Interviewer: The target is a bacterial DUF5615 family PIN-like protein: MRTDAPGIADTEVLNRAQGDERILLTFDKDFGKLAFRSHLPATCGIILFRIKAPSGIVVAQKVAIAIASRPDWAGHFSVVEDERIRMRVL

The starting minibinder is: SNLLERISVPVKDFGKMSREAILYLATAFGALLAAMKDGPPSKEEKKEFFEIANEVKKEIKKRGLSKEEIRTIEEAIDTMEKMVAAQ

Designer: Nothing here is measured in a lab; every structure and effect is a computed prediction.

Interviewer: Would the binder mutations p.Leu23Arg and p.Ala26Trp be expected to raise or lower binding?

Designer: Lower it, most likely. Both sit in the binder's second helix, where Leu23 rests on target Ala64, and Ala26 on target Val63 and Ala64. The variant cannot be placed reliably, so I can only infer that charge or bulk suits this nonpolar patch poorly.

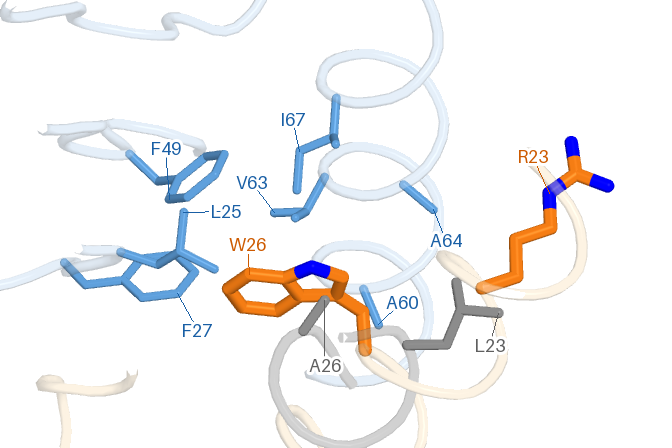
Binder p.Leu23Arg and p.Ala26Trp near target Val63 and Ala64, with old side chains gray, new ones orange and target residues blue. Only one of the repeated predictions is pictured each time, with dashes for its possible hydrogen bonds; only those that persist from model to model count as bonds in the text.

Interviewer: Would p.Pro10Phe with p.Ile22Tyr be worth keeping?

Designer: No, predicted binding declines. Pro10, on the binder's strand, grazes target Ile23 and Leu24, while binder Ile22 leans on target Ile67. Larger rings may be hard to accommodate, but the variant's placement is too uncertain to tell.

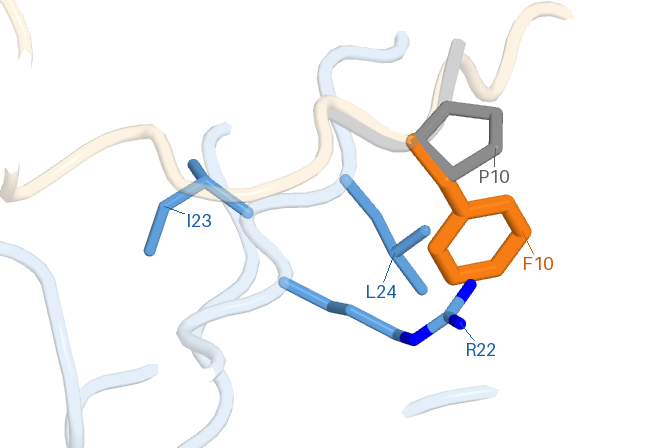
Binder p.Pro10Phe, overlaid on the earlier pose, beside target Arg22, Ile23 and Leu24.

Interviewer: What consequence do p.Asp13Gly and p.Ala26Leu have?

Designer: Modelled binding becomes weaker, again without a dependable pose. Binder Asp13 pairs its backbone with target Glu21, and glycine might loosen that stretch. Alternatively, leucine might crowd target Val63 and Ala64.

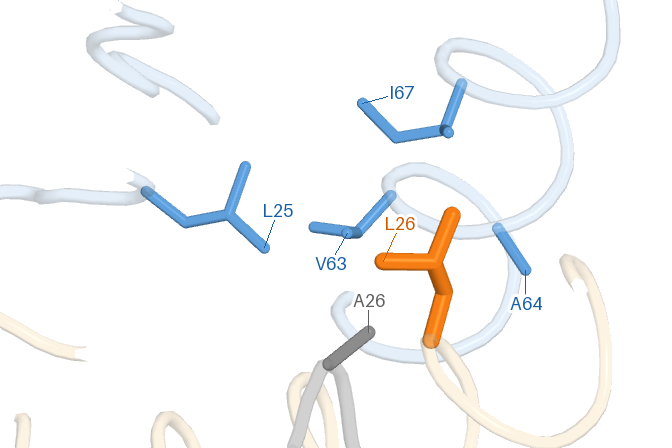
Binder p.Ala26Leu near target Val63, Ala64 and Ile67.

Interviewer: Is p.Val9Ile with p.Ile22Arg predicted to raise or lower binding?

Designer: Raise it greatly, by prediction, and this variant becomes the parent, the design that subsequent mutations build on. Binder Arg22 retains contact with target Ile67, reaches Pro71, and hydrogen-bonds to the target backbone at Ile67, Ala68 and Arg70. The strand pairing also slides into a new register: binder residue 9 switches from target Leu25 to Ile23, and binder Ile7 takes over Leu25. Neither mutation can be credited alone.

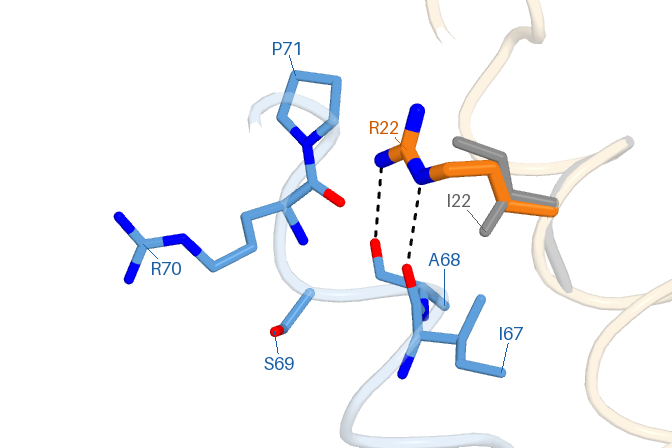
Binder p.Ile22Arg near target Ile67 through Pro71, with the old binder overlaid on the new pose.

Interviewer: Are p.Arg6His and p.Phe14Val worth adopting?

Designer: No, predicted binding falls sharply. Binder Arg6 forms salt bridges with target Asp10 and Asp28, whereas the shorter, mostly neutral histidine only brushes Asp28. Binder Val14 still meets target Ile23 and Trp73, as phenylalanine does, but the strand slips back to its starting register.

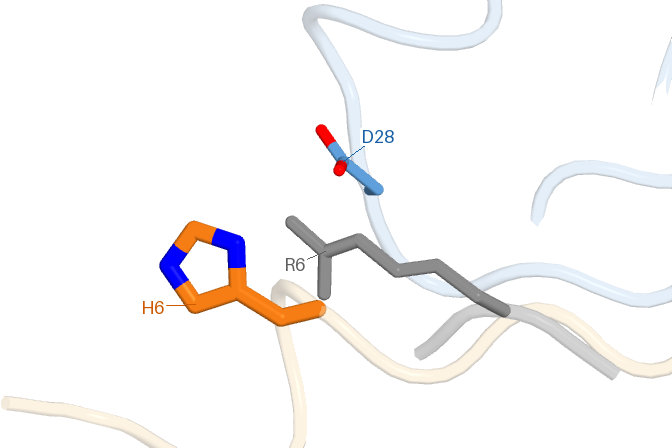
Binder p.Arg6His near target Asp28, with the old binder overlaid on the new pose.

Interviewer: What do p.Ser8Asp and p.Phe29Tyr do?

Designer: Computed binding becomes much weaker. Binder Ser8 hydrogen-bonds to target Arg22, and aspartate loses that contact despite its complementary charge. Binder Phe29 lies against target Leu25 and Phe49; tyrosine trades Phe49 for Val63 and Ile67, and its hydroxyl may be costly in such nonpolar surroundings.

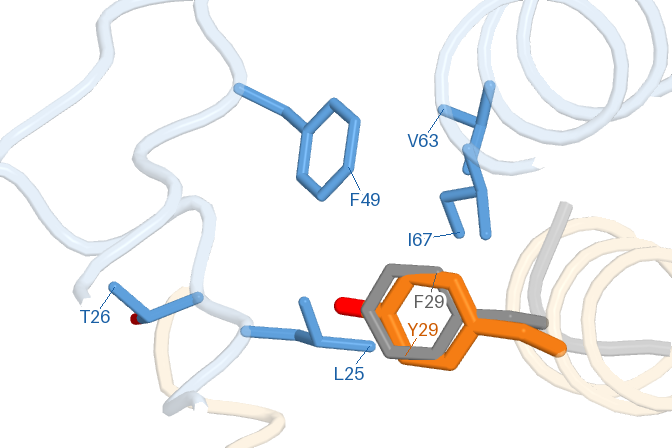
Binder p.Phe29Tyr among target Leu25, Phe49, Val63 and Ile67.

Interviewer: Would p.Glu5Lys with p.Ala26Gly be expected to raise or lower binding?

Designer: Raise it substantially, most likely, so both join the parent. Glu5, in a binder loop, puts a negative charge near target Asp28. Lysine removes that mismatch, lies against target Phe27 and Asp28, and makes a backbone hydrogen bond to Thr26. Binder Gly26 only skims target Ala64 and Ile67, where alanine makes fuller contact. Charge relief, extra room or both could be responsible.

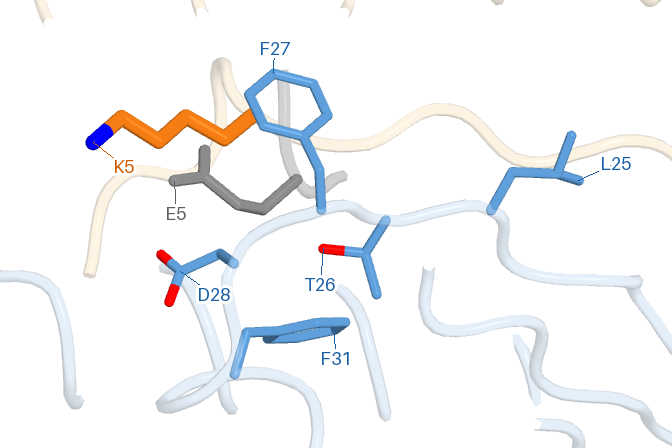
Binder p.Glu5Lys beside target Thr26, Phe27 and Asp28.

Interviewer: Would p.Arg19Met and p.Lys37Leu be worth keeping?

Designer: Not especially; predicted binding barely changes, and the parent stays. Methionine still touches target Ala68 but lacks arginine's hydrogen bond to its backbone. In the binder's loop, Leu37 meets target Val59 more lightly than lysine does. Neither lost interaction seems essential.

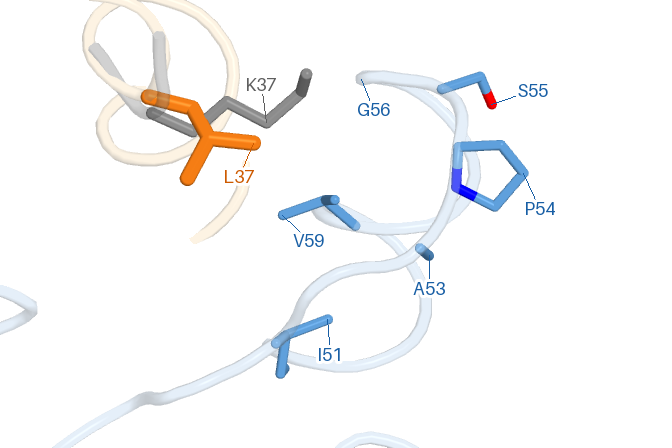
Binder p.Lys37Leu near target Ile51 and Val59.

Interviewer: How do p.Leu3Trp and p.Ile9Asn affect binding?

Designer: It is predicted to become far weaker. Binder Leu3 sits on target Ala9, while tryptophan merely grazes target Asp4. Binder Asn9 pairs with target Leu25 instead of Ile23. Asparagine is polar and less suited to strands than isoleucine, which may unsettle the register.

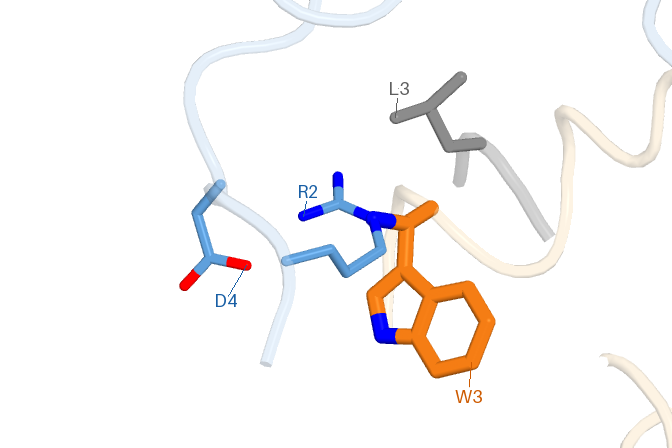
Binder p.Leu3Trp near target Arg2 and Asp4, with the old binder overlaid on the new pose.

Interviewer: Is p.Thr27Leu expected to raise or lower binding?

Designer: Raise it, most likely, and it is carried forward. Thr27, in the binder's second helix, hardly reaches target Ala64, but leucine settles against it. A longer, nonpolar side chain plausibly covers that small hydrophobic residue better. Binder Ala34 also gains contact with target Val59.

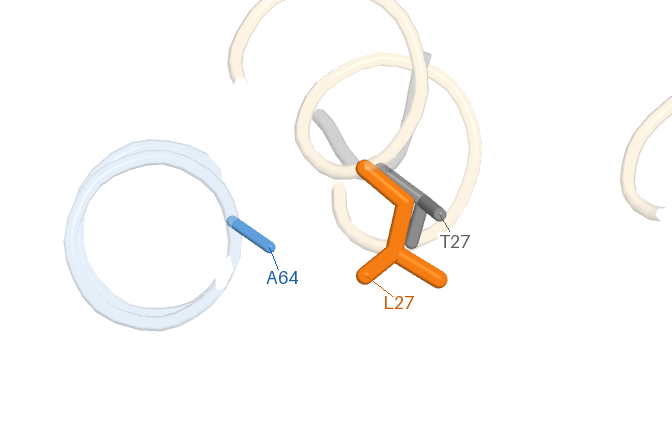
Binder p.Thr27Leu beside target Ala64.

Interviewer: Is p.Phe14Ser worth adopting?

Designer: No, modelled binding drops steeply. Phe14, in the binder's first helix, nestles against target Ile23 and Trp73. Serine loses Trp73 and scarcely reaches Ile23. As the only mutation, it suggests that covering this hydrophobic patch matters greatly.

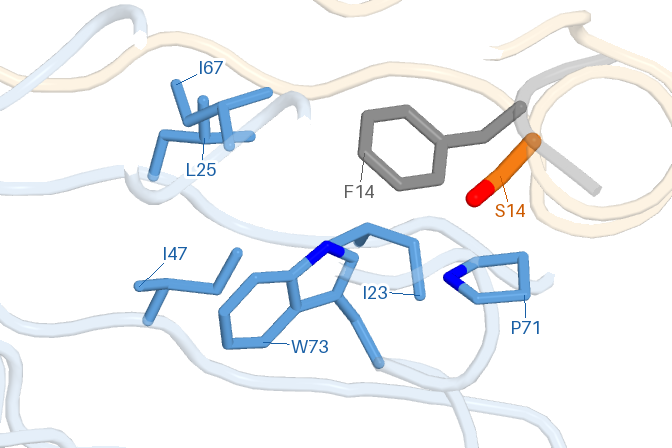
Binder p.Phe14Ser near target Ile23, Pro71 and Trp73.

Interviewer: What consequence does p.Ser8Ala have?

Designer: Predicted binding weakens. The hydrogen bonds to target Arg22 disappear, and alanine lies on target Phe31 instead. The pose shifts, returning binder Ile9 to target Leu25, so serine's hydroxyl probably helps hold the parent's register.

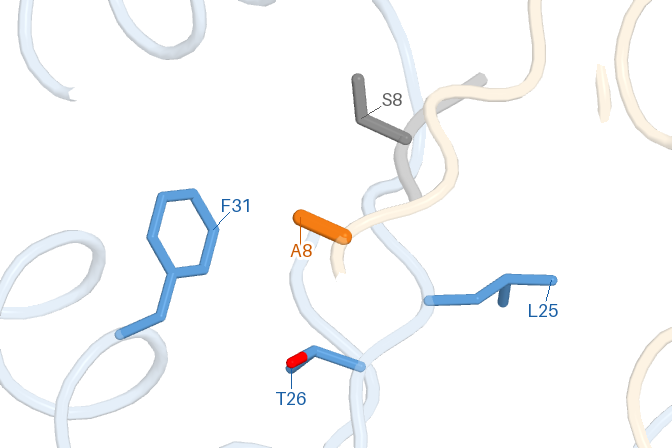
Binder p.Ser8Ala near target Leu25, Thr26 and Phe31, with the old binder overlaid on the new pose.

Interviewer: Would p.Lys5Trp with p.Ala34Gln be expected to raise or lower binding?

Designer: Lower it, most likely. Tryptophan still touches target Phe27 and Asp28, but lacks lysine's positive charge and its backbone pairing with Phe27. Binder Ala34 fits against target Gly56 and Val59, whereas the larger, polar glutamine keeps only Gly56. Either change could explain the decline.

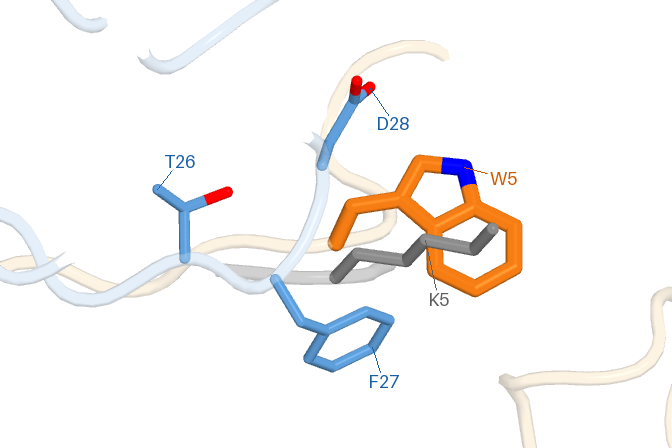
Binder p.Lys5Trp beside target Thr26, Phe27 and Asp28.

Interviewer: Would p.Arg22Ala in the binder be worth keeping?

Designer: Not especially; computed binding is about the same, so the parent keeps arginine. Alanine gives up the hydrogen bonds to the target backbone but still touches Ile67 and Ala68. Those bonds look dispensable here, hinting that p.Val9Ile, or simply removing binder Ile22, matters more in the earlier gain.

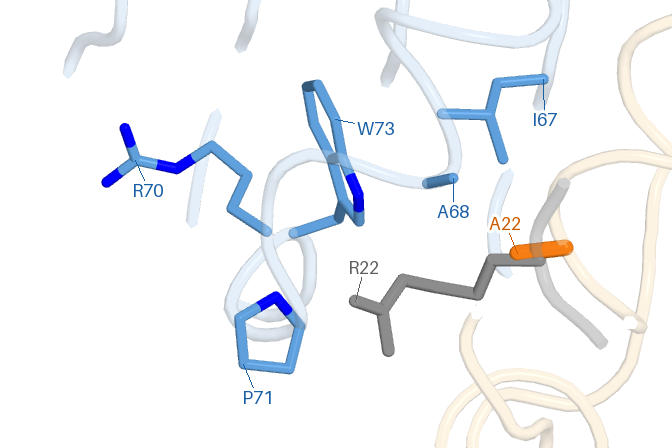
Binder p.Arg22Ala near target Ile67, Ala68, Arg70 and Pro71.

Interviewer: What happens with p.Arg19His and p.Gly30Trp?

Designer: Binding is predicted to become much weaker. Histidine preserves arginine's contacts with target Ala68. Binder Gly30 lies lightly over target Val59, Ala60 and Val63, while tryptophan meets Ile57, Ala60 and Gln61 in a shifted pose, and binder Asn2, Leu3 and Lys5 lose contacts. I suspect the bulky ring, though it is not tested alone.

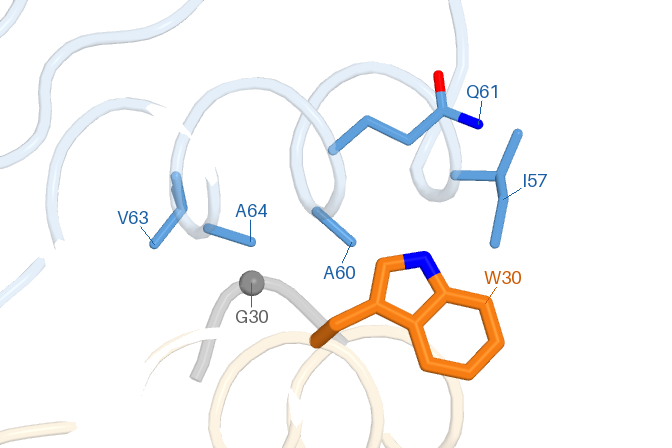
Binder p.Gly30Trp near target Ile57, Ala60 and Gln61.

Interviewer: Is p.Phe14Pro with p.Met36Arg predicted to raise or lower binding?

Designer: Lower it markedly, by prediction. Proline still touches target Ile23 and Trp73, and arginine, like methionine, touches target Phe27. Yet the pose moves, and binder Ile9 reverts to target Leu25. Proline may distort the first helix, or the new charge may sit poorly on a nonpolar surface.

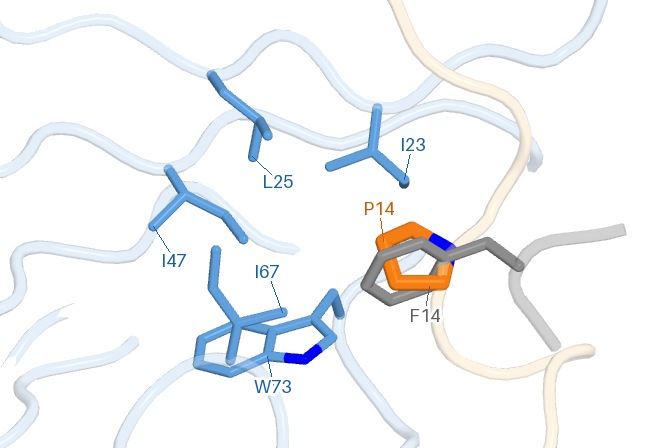
Binder p.Phe14Pro near target Ile23 and Trp73.

Interviewer: Which design ranks best overall?

Designer: The one carrying p.Glu5Lys, p.Val9Ile, p.Ile22Arg, p.Ala26Gly and p.Thr27Leu. Its interface is confidently modelled, and its predicted binding is far better than the starting design's.

Its sequence is: SNLLKRISIPVKDFGKMSREARLYLGLAFGALLAAMKDGPPSKEEKKEFFEIANEVKKEIKKRGLSKEEIRTIEEAIDTMEKMVAAQ

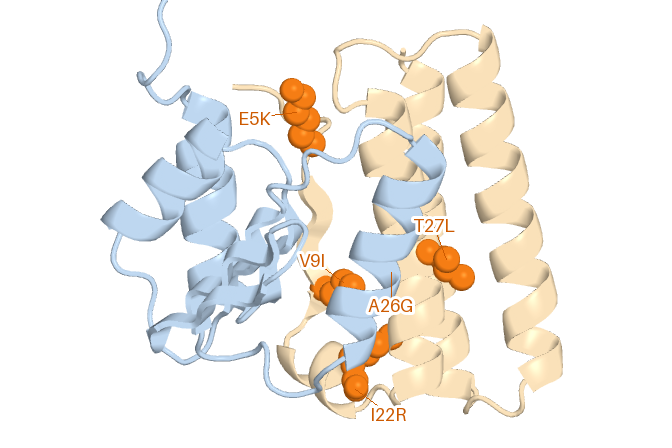
The final complex, with the target pale blue, the binder pale orange and side chains that differ from the start as orange spheres.

Interviewer: What does this target want from a binder?

Designer: The predictions favor backbone pairing of binder Ile7, Ile9 and Val11 with target Leu25, Ile23 and Glu21, respectively, apparently steadied by binder Ser8's hydroxyl at target Arg22. They also favor positive charges at binder positions 5 and 6, near target Asp28 and Asp10, although that evidence comes from paired mutations.

The favored nonpolar contacts include a large hydrophobic residue at binder position 14, against target Ile23 and Trp73, and leucine at 27, against target Ala64. Binder Phe29, Leu33 and Met36 cover the surface around target Phe27 and Phe49. Binder positions 26, 30 and 34 seem best kept small, while 19 and 22 tolerate losing their hydrogen bonds.

The predictions argue against bulk where the helices meet, negative charge beside target Asp28, a small polar residue at binder position 14, and changes that let the strand slip back to its starting register.